Scientist: An isoleucine near the C-terminus of our target, 7,8-dihydroneopterin aldolase, stands out: a 64-residue minibinder meets it with two helices and a loop.

The target is: MTVFAPWADEPPLRCLFLNNMVLDAHIGVFPHEQGVTQRIRVSVAFGVLDRDDLEVGADDLSRTVSYEHVVLLVRRIVSEGHVRLVETLAERIAAGVLADARVRVVRIKIEKLDVFEEIESVGVEIERRAIPQD

The starting binder is: HLSPDERQVYQAFYGAGQDMVENGQVEELQALIDETQQPGNRRVAEMALEQLLEEAREEAARRQ

Colleague: That is target I131. Every structure and binding effect here is predicted from modelled interfaces, not measured.

Scientist: True or false: changing the binder by E6I and A16S weakens predicted binding.

Colleague: True, greatly. On the binder's first helix, E6 lies against target I131, and A16 against target E91 and R92. The variant has no reliable placement, so neither change can be singled out.

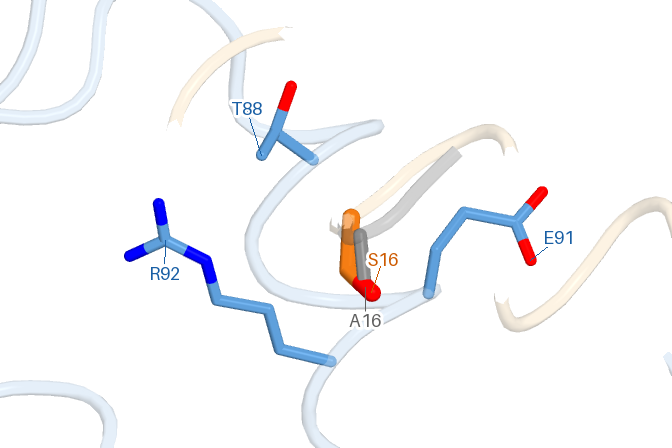
Binder change A16S near target T88, E91 and R92, with the old side chain gray, the new one orange and target residues blue. Dashes in these pictures mark polar contacts in a single prediction; the text follows the consensus of the predictions, so the two can differ.

Scientist: True or false: D5N with L32F strengthens predicted binding.

Colleague: False; it gets far weaker. Binder D5 touches target P132, and L32, on the second helix, meets target A95. An aromatic ring may crowd that spot, but the new contacts are uncertain.

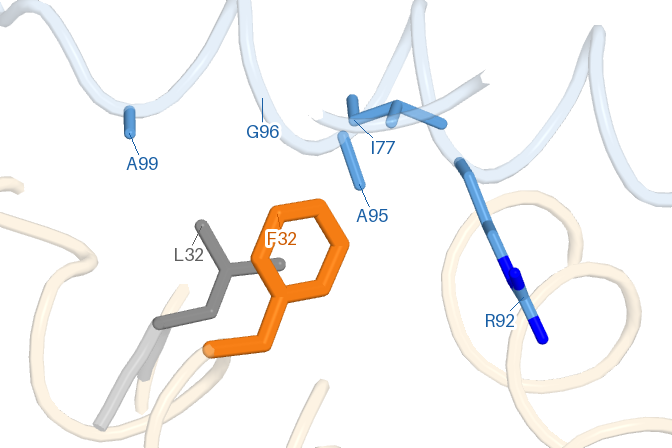
L32F beside target I77, R92, A95, G96 and A99.

Scientist: Tell me whether L32A with N41V leaves binding better or worse.

Colleague: Far worse, by prediction, with no dependable pose. Alanine has less reach toward target A95, and valine cannot make the side-chain hydrogen bond that N41, on the binder's third helix, offers the target's I131 backbone. Either could matter.

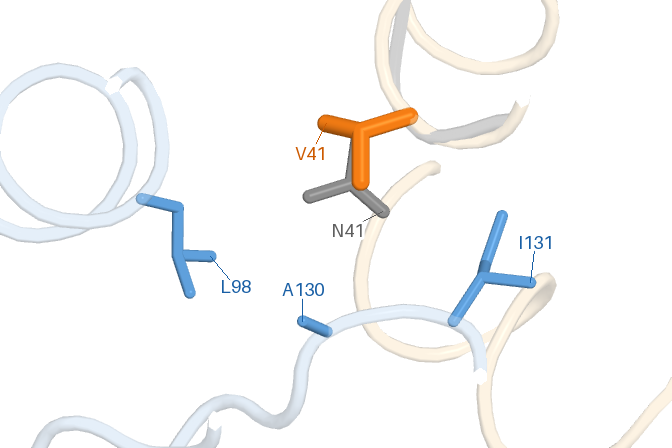
N41V, overlaid on the earlier pose, with target L98, A130 and I131.

Scientist: How should Q38N with E54R rank against the start?

Colleague: Far above it in predicted binding, so this becomes the working design. In the binder's loop, the shorter N38 keeps glutamine's hydrogen bond to the target's I131 backbone and its contact with target Q133. Position 54, on the third helix, has no lasting target contact before or after. Elsewhere, binder V9 loses target A130, binder A16 loses target E91, and binder E28 nears the like-charged target E80. These contacts don't explain the gain.

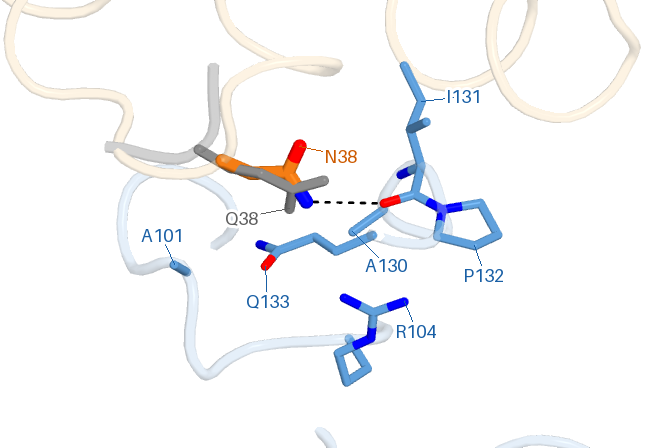
Q38N among target A101, R104, I131 and Q133.

Scientist: Explain briefly how Q8V with E28R changes binding.

Colleague: It sharply erodes predicted binding. Binder Q8 hydrogen-bonds to the backbone of target R129, which a valine side chain cannot do. Arginine at 28 might suit target E80, but target arginines lie nearby too, and the variant's position is unresolved.

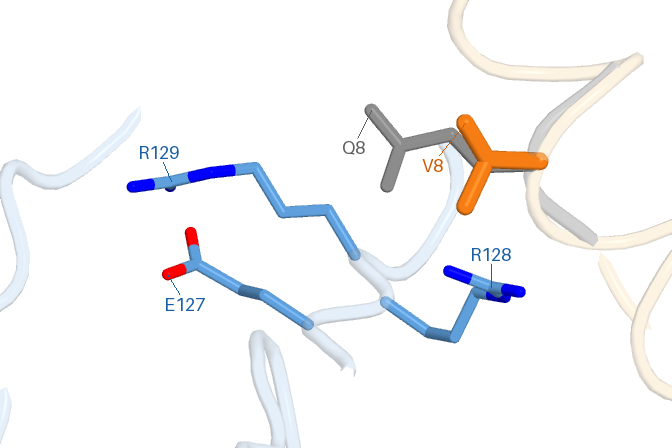
Q8V alongside target E127, R128 and R129.

Scientist: Suppose T36A and N38D were introduced. What would happen?

Colleague: Binding would probably weaken greatly. In the binder's loop, T36 rests on target A99. Trimming it could loosen that contact, while aspartate at 38 lacks the amide that can donate a hydrogen bond. No trustworthy pose tests either idea.

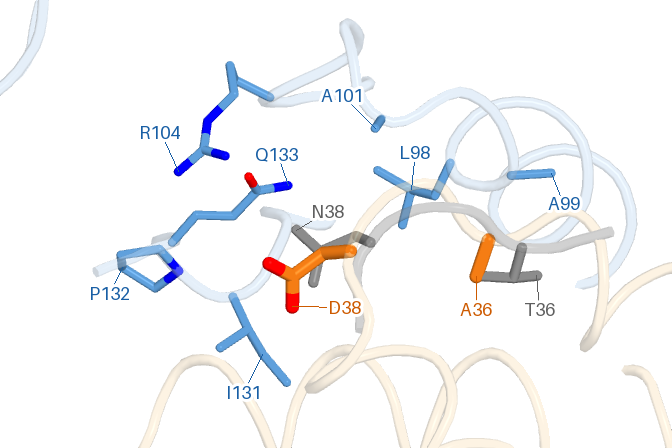
N38D and T36A, overlaid on the earlier pose, with target A99, A101, I131 and Q133.

Scientist: True or false: E28D with N38A makes a weaker binder.

Colleague: False; predicted binding barely shifts, and the working design stays. D28 no longer sits by target E80, while A38 trades target I131 and Q133 for A101. The first helix gains packing on target E91, A95 and A130, though binder D19 loses target T88 and its salt bridge to target R92. Gains and losses may cancel.

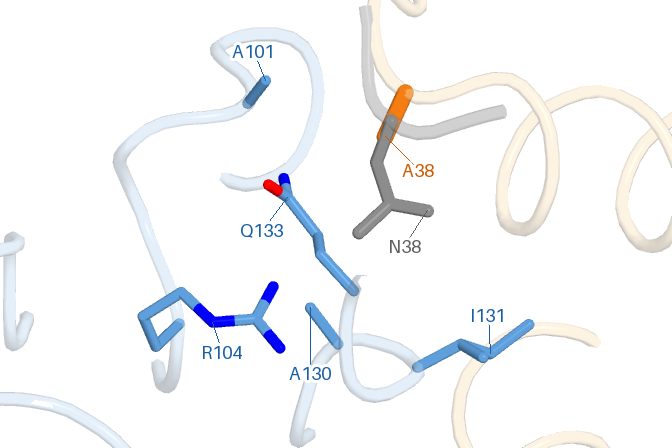
N38A near target A101, R104, I131 and Q133.

Scientist: True or false: Q8R with A12R strengthens binding.

Colleague: False; it is predicted to get much weaker. Binder A12 nestles against target R128, beside the backbone bond from binder Q8. Two long, positive side chains could bring crowding and repulsion there, although where they settle is unclear.

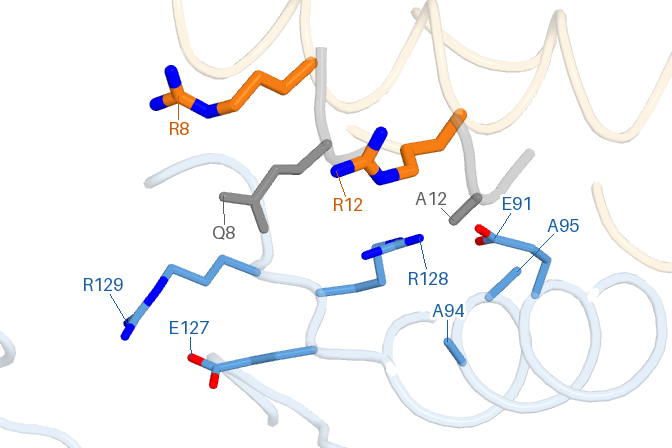
A12R and Q8R facing target E91, A95, R128 and R129.

Scientist: Does E6Y with N38V leave binding better or worse?

Colleague: Much worse, in the prediction. Both original residues touch target I131. Tyrosine adds bulk, and valine puts a branched, nonpolar group in the loop, but without a credible pose the cause stays open.

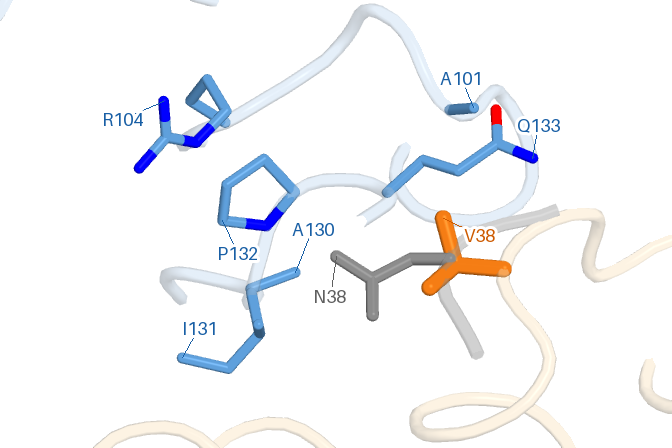
N38V beside target A101, I131, P132 and Q133.

Scientist: Where does G15R with N38L rank against the working design?

Colleague: Far below in predicted binding, with no settled placement. Binder G15 only grazes target T88 and E91, and there may be no room for arginine. Leucine also removes the amide facing target I131.

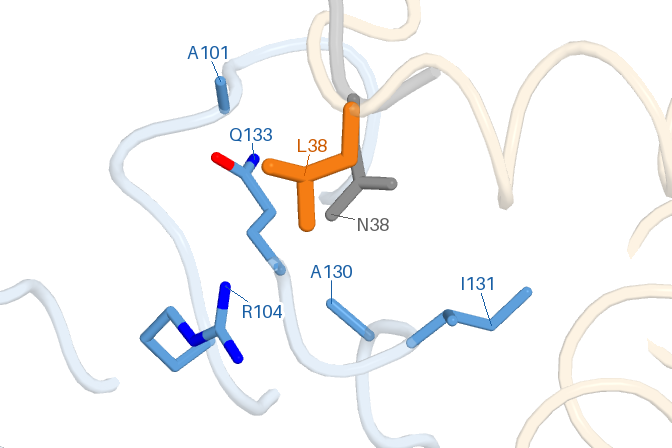
N38L, overlaid on the earlier pose, with target A101, I131 and Q133.

Scientist: What do T36F and N38Q do?

Colleague: They cut predicted binding severely and leave the pose uncertain. Glutamine makes the same contacts as asparagine in the starting design, so I suspect the large ring near target A99. Still, the reversal might undo some of round four's gain.

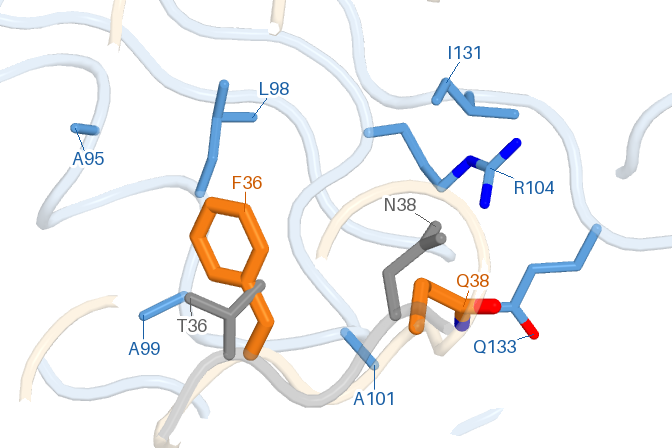
N38Q and T36F, overlaid on the earlier pose, with target A95, A99, I131 and Q133.

Scientist: Suppose the binder carried V9L and Q11K. What then?

Colleague: Binding would likely fall a long way. L9 still meets target I131. But where Q11 brushes target E91 and R128, K11 sets a positive charge near that arginine. Binder D5 also loses target P132, and binder Q8 its backbone bond. Repulsion or leucine's extra bulk may displace the helix.

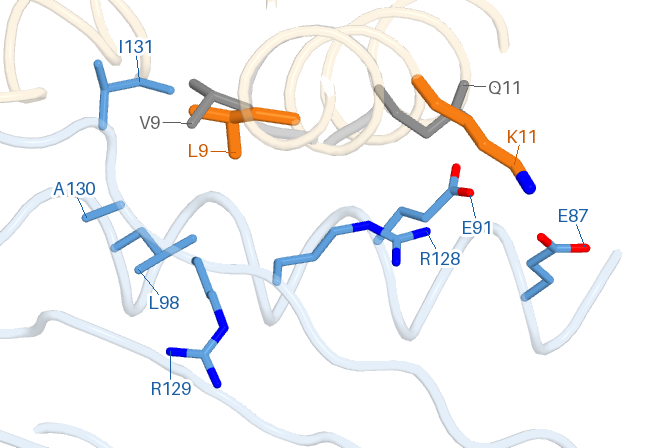
V9L and Q11K near target E91, R128, R129 and I131.

Scientist: True or false: Q11G with A12S weakens binding.

Colleague: True, it is predicted to be weaker. G11 loses glutamine's light contacts, while S12 swaps packing on target R128 for a hydrogen bond to target E91. Extra packing by binder Q8, A16 and N41 apparently doesn't compensate. Both new residues favor helices less, which may contribute.

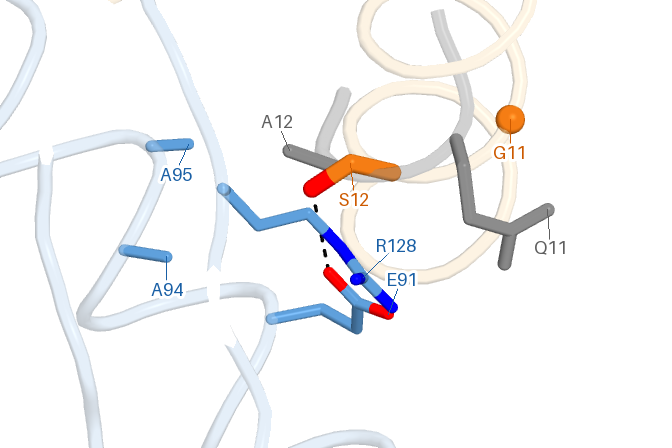
A12S and Q11G opposite target E91, A94, A95 and R128.

Scientist: True or false: V9I with F13D strengthens binding.

Colleague: False; computed binding drops steeply, with no convincing pose. Isoleucine is a modest enlargement beside target I131. Binder F13 covers target A95, and putting a charge on that nonpolar patch seems the likelier cost.

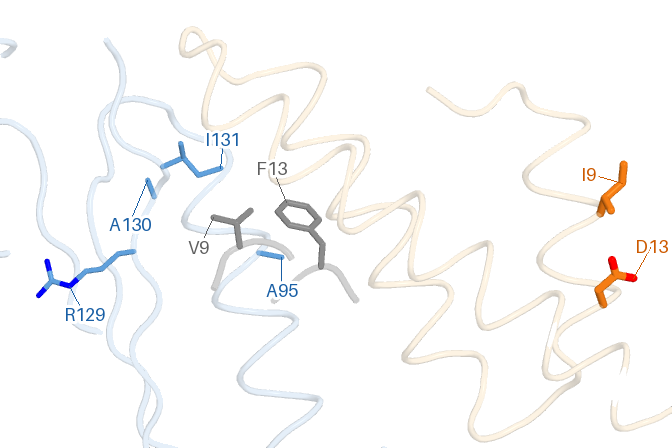
F13D and V9I, overlaid on the earlier pose, with target A95, R129, A130 and I131.

Scientist: Tell me whether Q11R with N38F binds better or worse.

Colleague: Far worse, as modelled. Arginine might repel target R128, as lysine may, and phenylalanine replaces the small amide by target I131 with a bulky ring. The new contacts can't be assigned reliably.

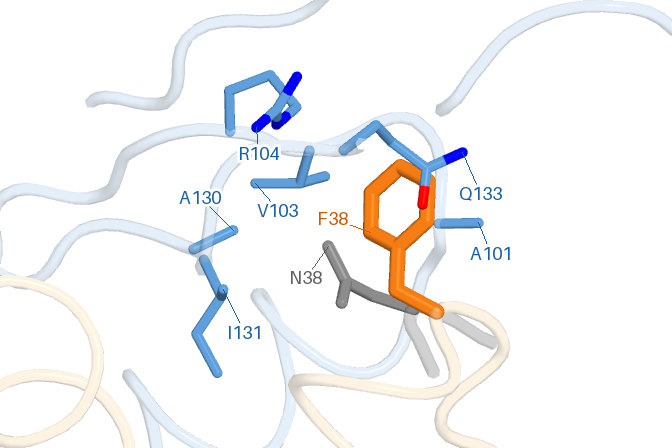
N38F among target A101, V103, R104, I131 and Q133.

Scientist: How should Q11I with D19M be ranked?

Colleague: Below the working design in predicted binding. I11 skims the same target residues as glutamine. M19 lies against target V83, T88 and R92, but gives up aspartate's salt bridge to R92. Binder Q8's backbone bond and binder L32's contact with target A95 also disappear. The added packing seems not to repay those losses.

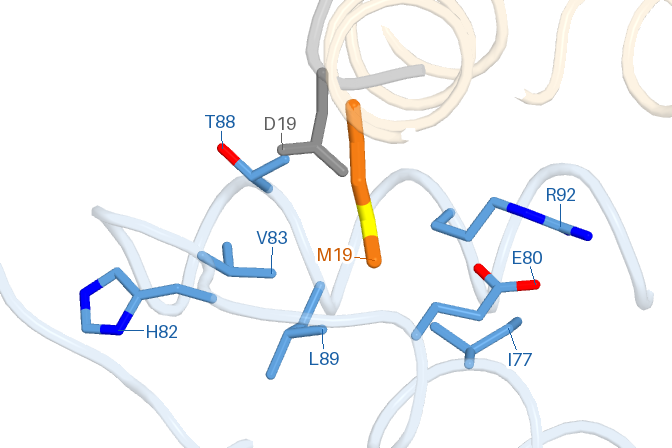
D19M near target V83, T88, L89 and R92.

Scientist: Explain briefly how D5L with G15N affects binding.

Colleague: Predicted binding erodes badly. Leucine brings a larger, nonpolar group toward target P132, and asparagine adds a side chain near target T88 and E91. Crowding is possible at either site, but no clear pose emerges.

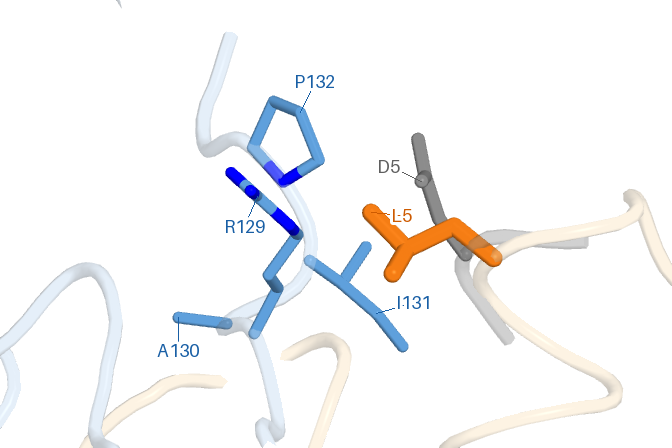
D5L beside target R129, A130, I131 and P132.

Scientist: Suppose D5P and Q8S were introduced. What would happen?

Colleague: Binding would likely improve greatly, and both changes join the working design. Where D5 touches only target P132, P5 also reaches target I131. Proline's compact, nonpolar ring may suit that pair, and it is often tolerated at the start of a helix. S8 keeps the hydrogen bond to target R129's backbone and fits against that residue too, while binder A16 regains target E91. The two changes arrive together, so neither takes sole credit.

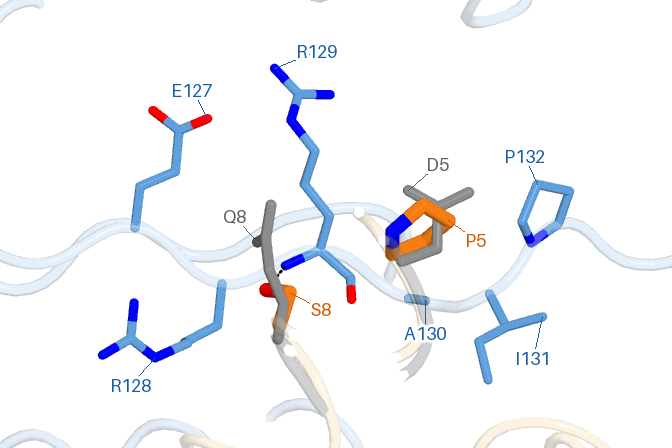
D5P and Q8S alongside target R128, R129, I131 and P132.

Scientist: Which design comes out best overall?

Colleague: The one carrying D5P, Q8S, Q38N and E54R. Its interface is confidently modelled, and it is predicted to bind far better than the start.

Its sequence is: HLSPPERSVYQAFYGAGQDMVENGQVEELQALIDETQNPGNRRVAEMALEQLLREAREEAARRQ

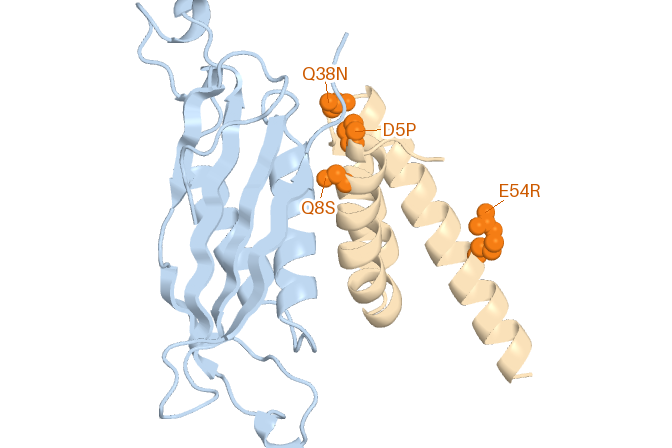
The whole final complex, with the target pale blue, the binder pale orange and side chains that differ from the start as orange spheres.

Scientist: So what does this target want from a binder?

Colleague: At the target's last strand and tail, the predictions favor close packing and hydrogen bonds to backbone. Binder P5, E6, V9 and V44 surround target I131, the amides of binder N38 and N41 bond to its backbone, and the small, polar S8 bonds to that of target R129. The bond from position 38 appears dispensable in one setting, with alanine there alongside E28D.

Along the target's helix, they favor alanines at binder 12 and 16, hydrophobic F13 and L32 over target A95, and M20 against target R92. In the binder's loop, T36 rests on target A99 while Q37 bonds to the backbone of target A99 and A101. Acidic binder residues meet the target's arginines: D19 pairs with R92, E22 with R84, and E28 with R76 and R92.

They disfavor positive charge near target R128, a charge in place of binder F13, added bulk at binder 15, 32, 36 or 38, and swapping binder D19 for a nonpolar residue. Every round pairs two changes, so each of those warnings is an inference.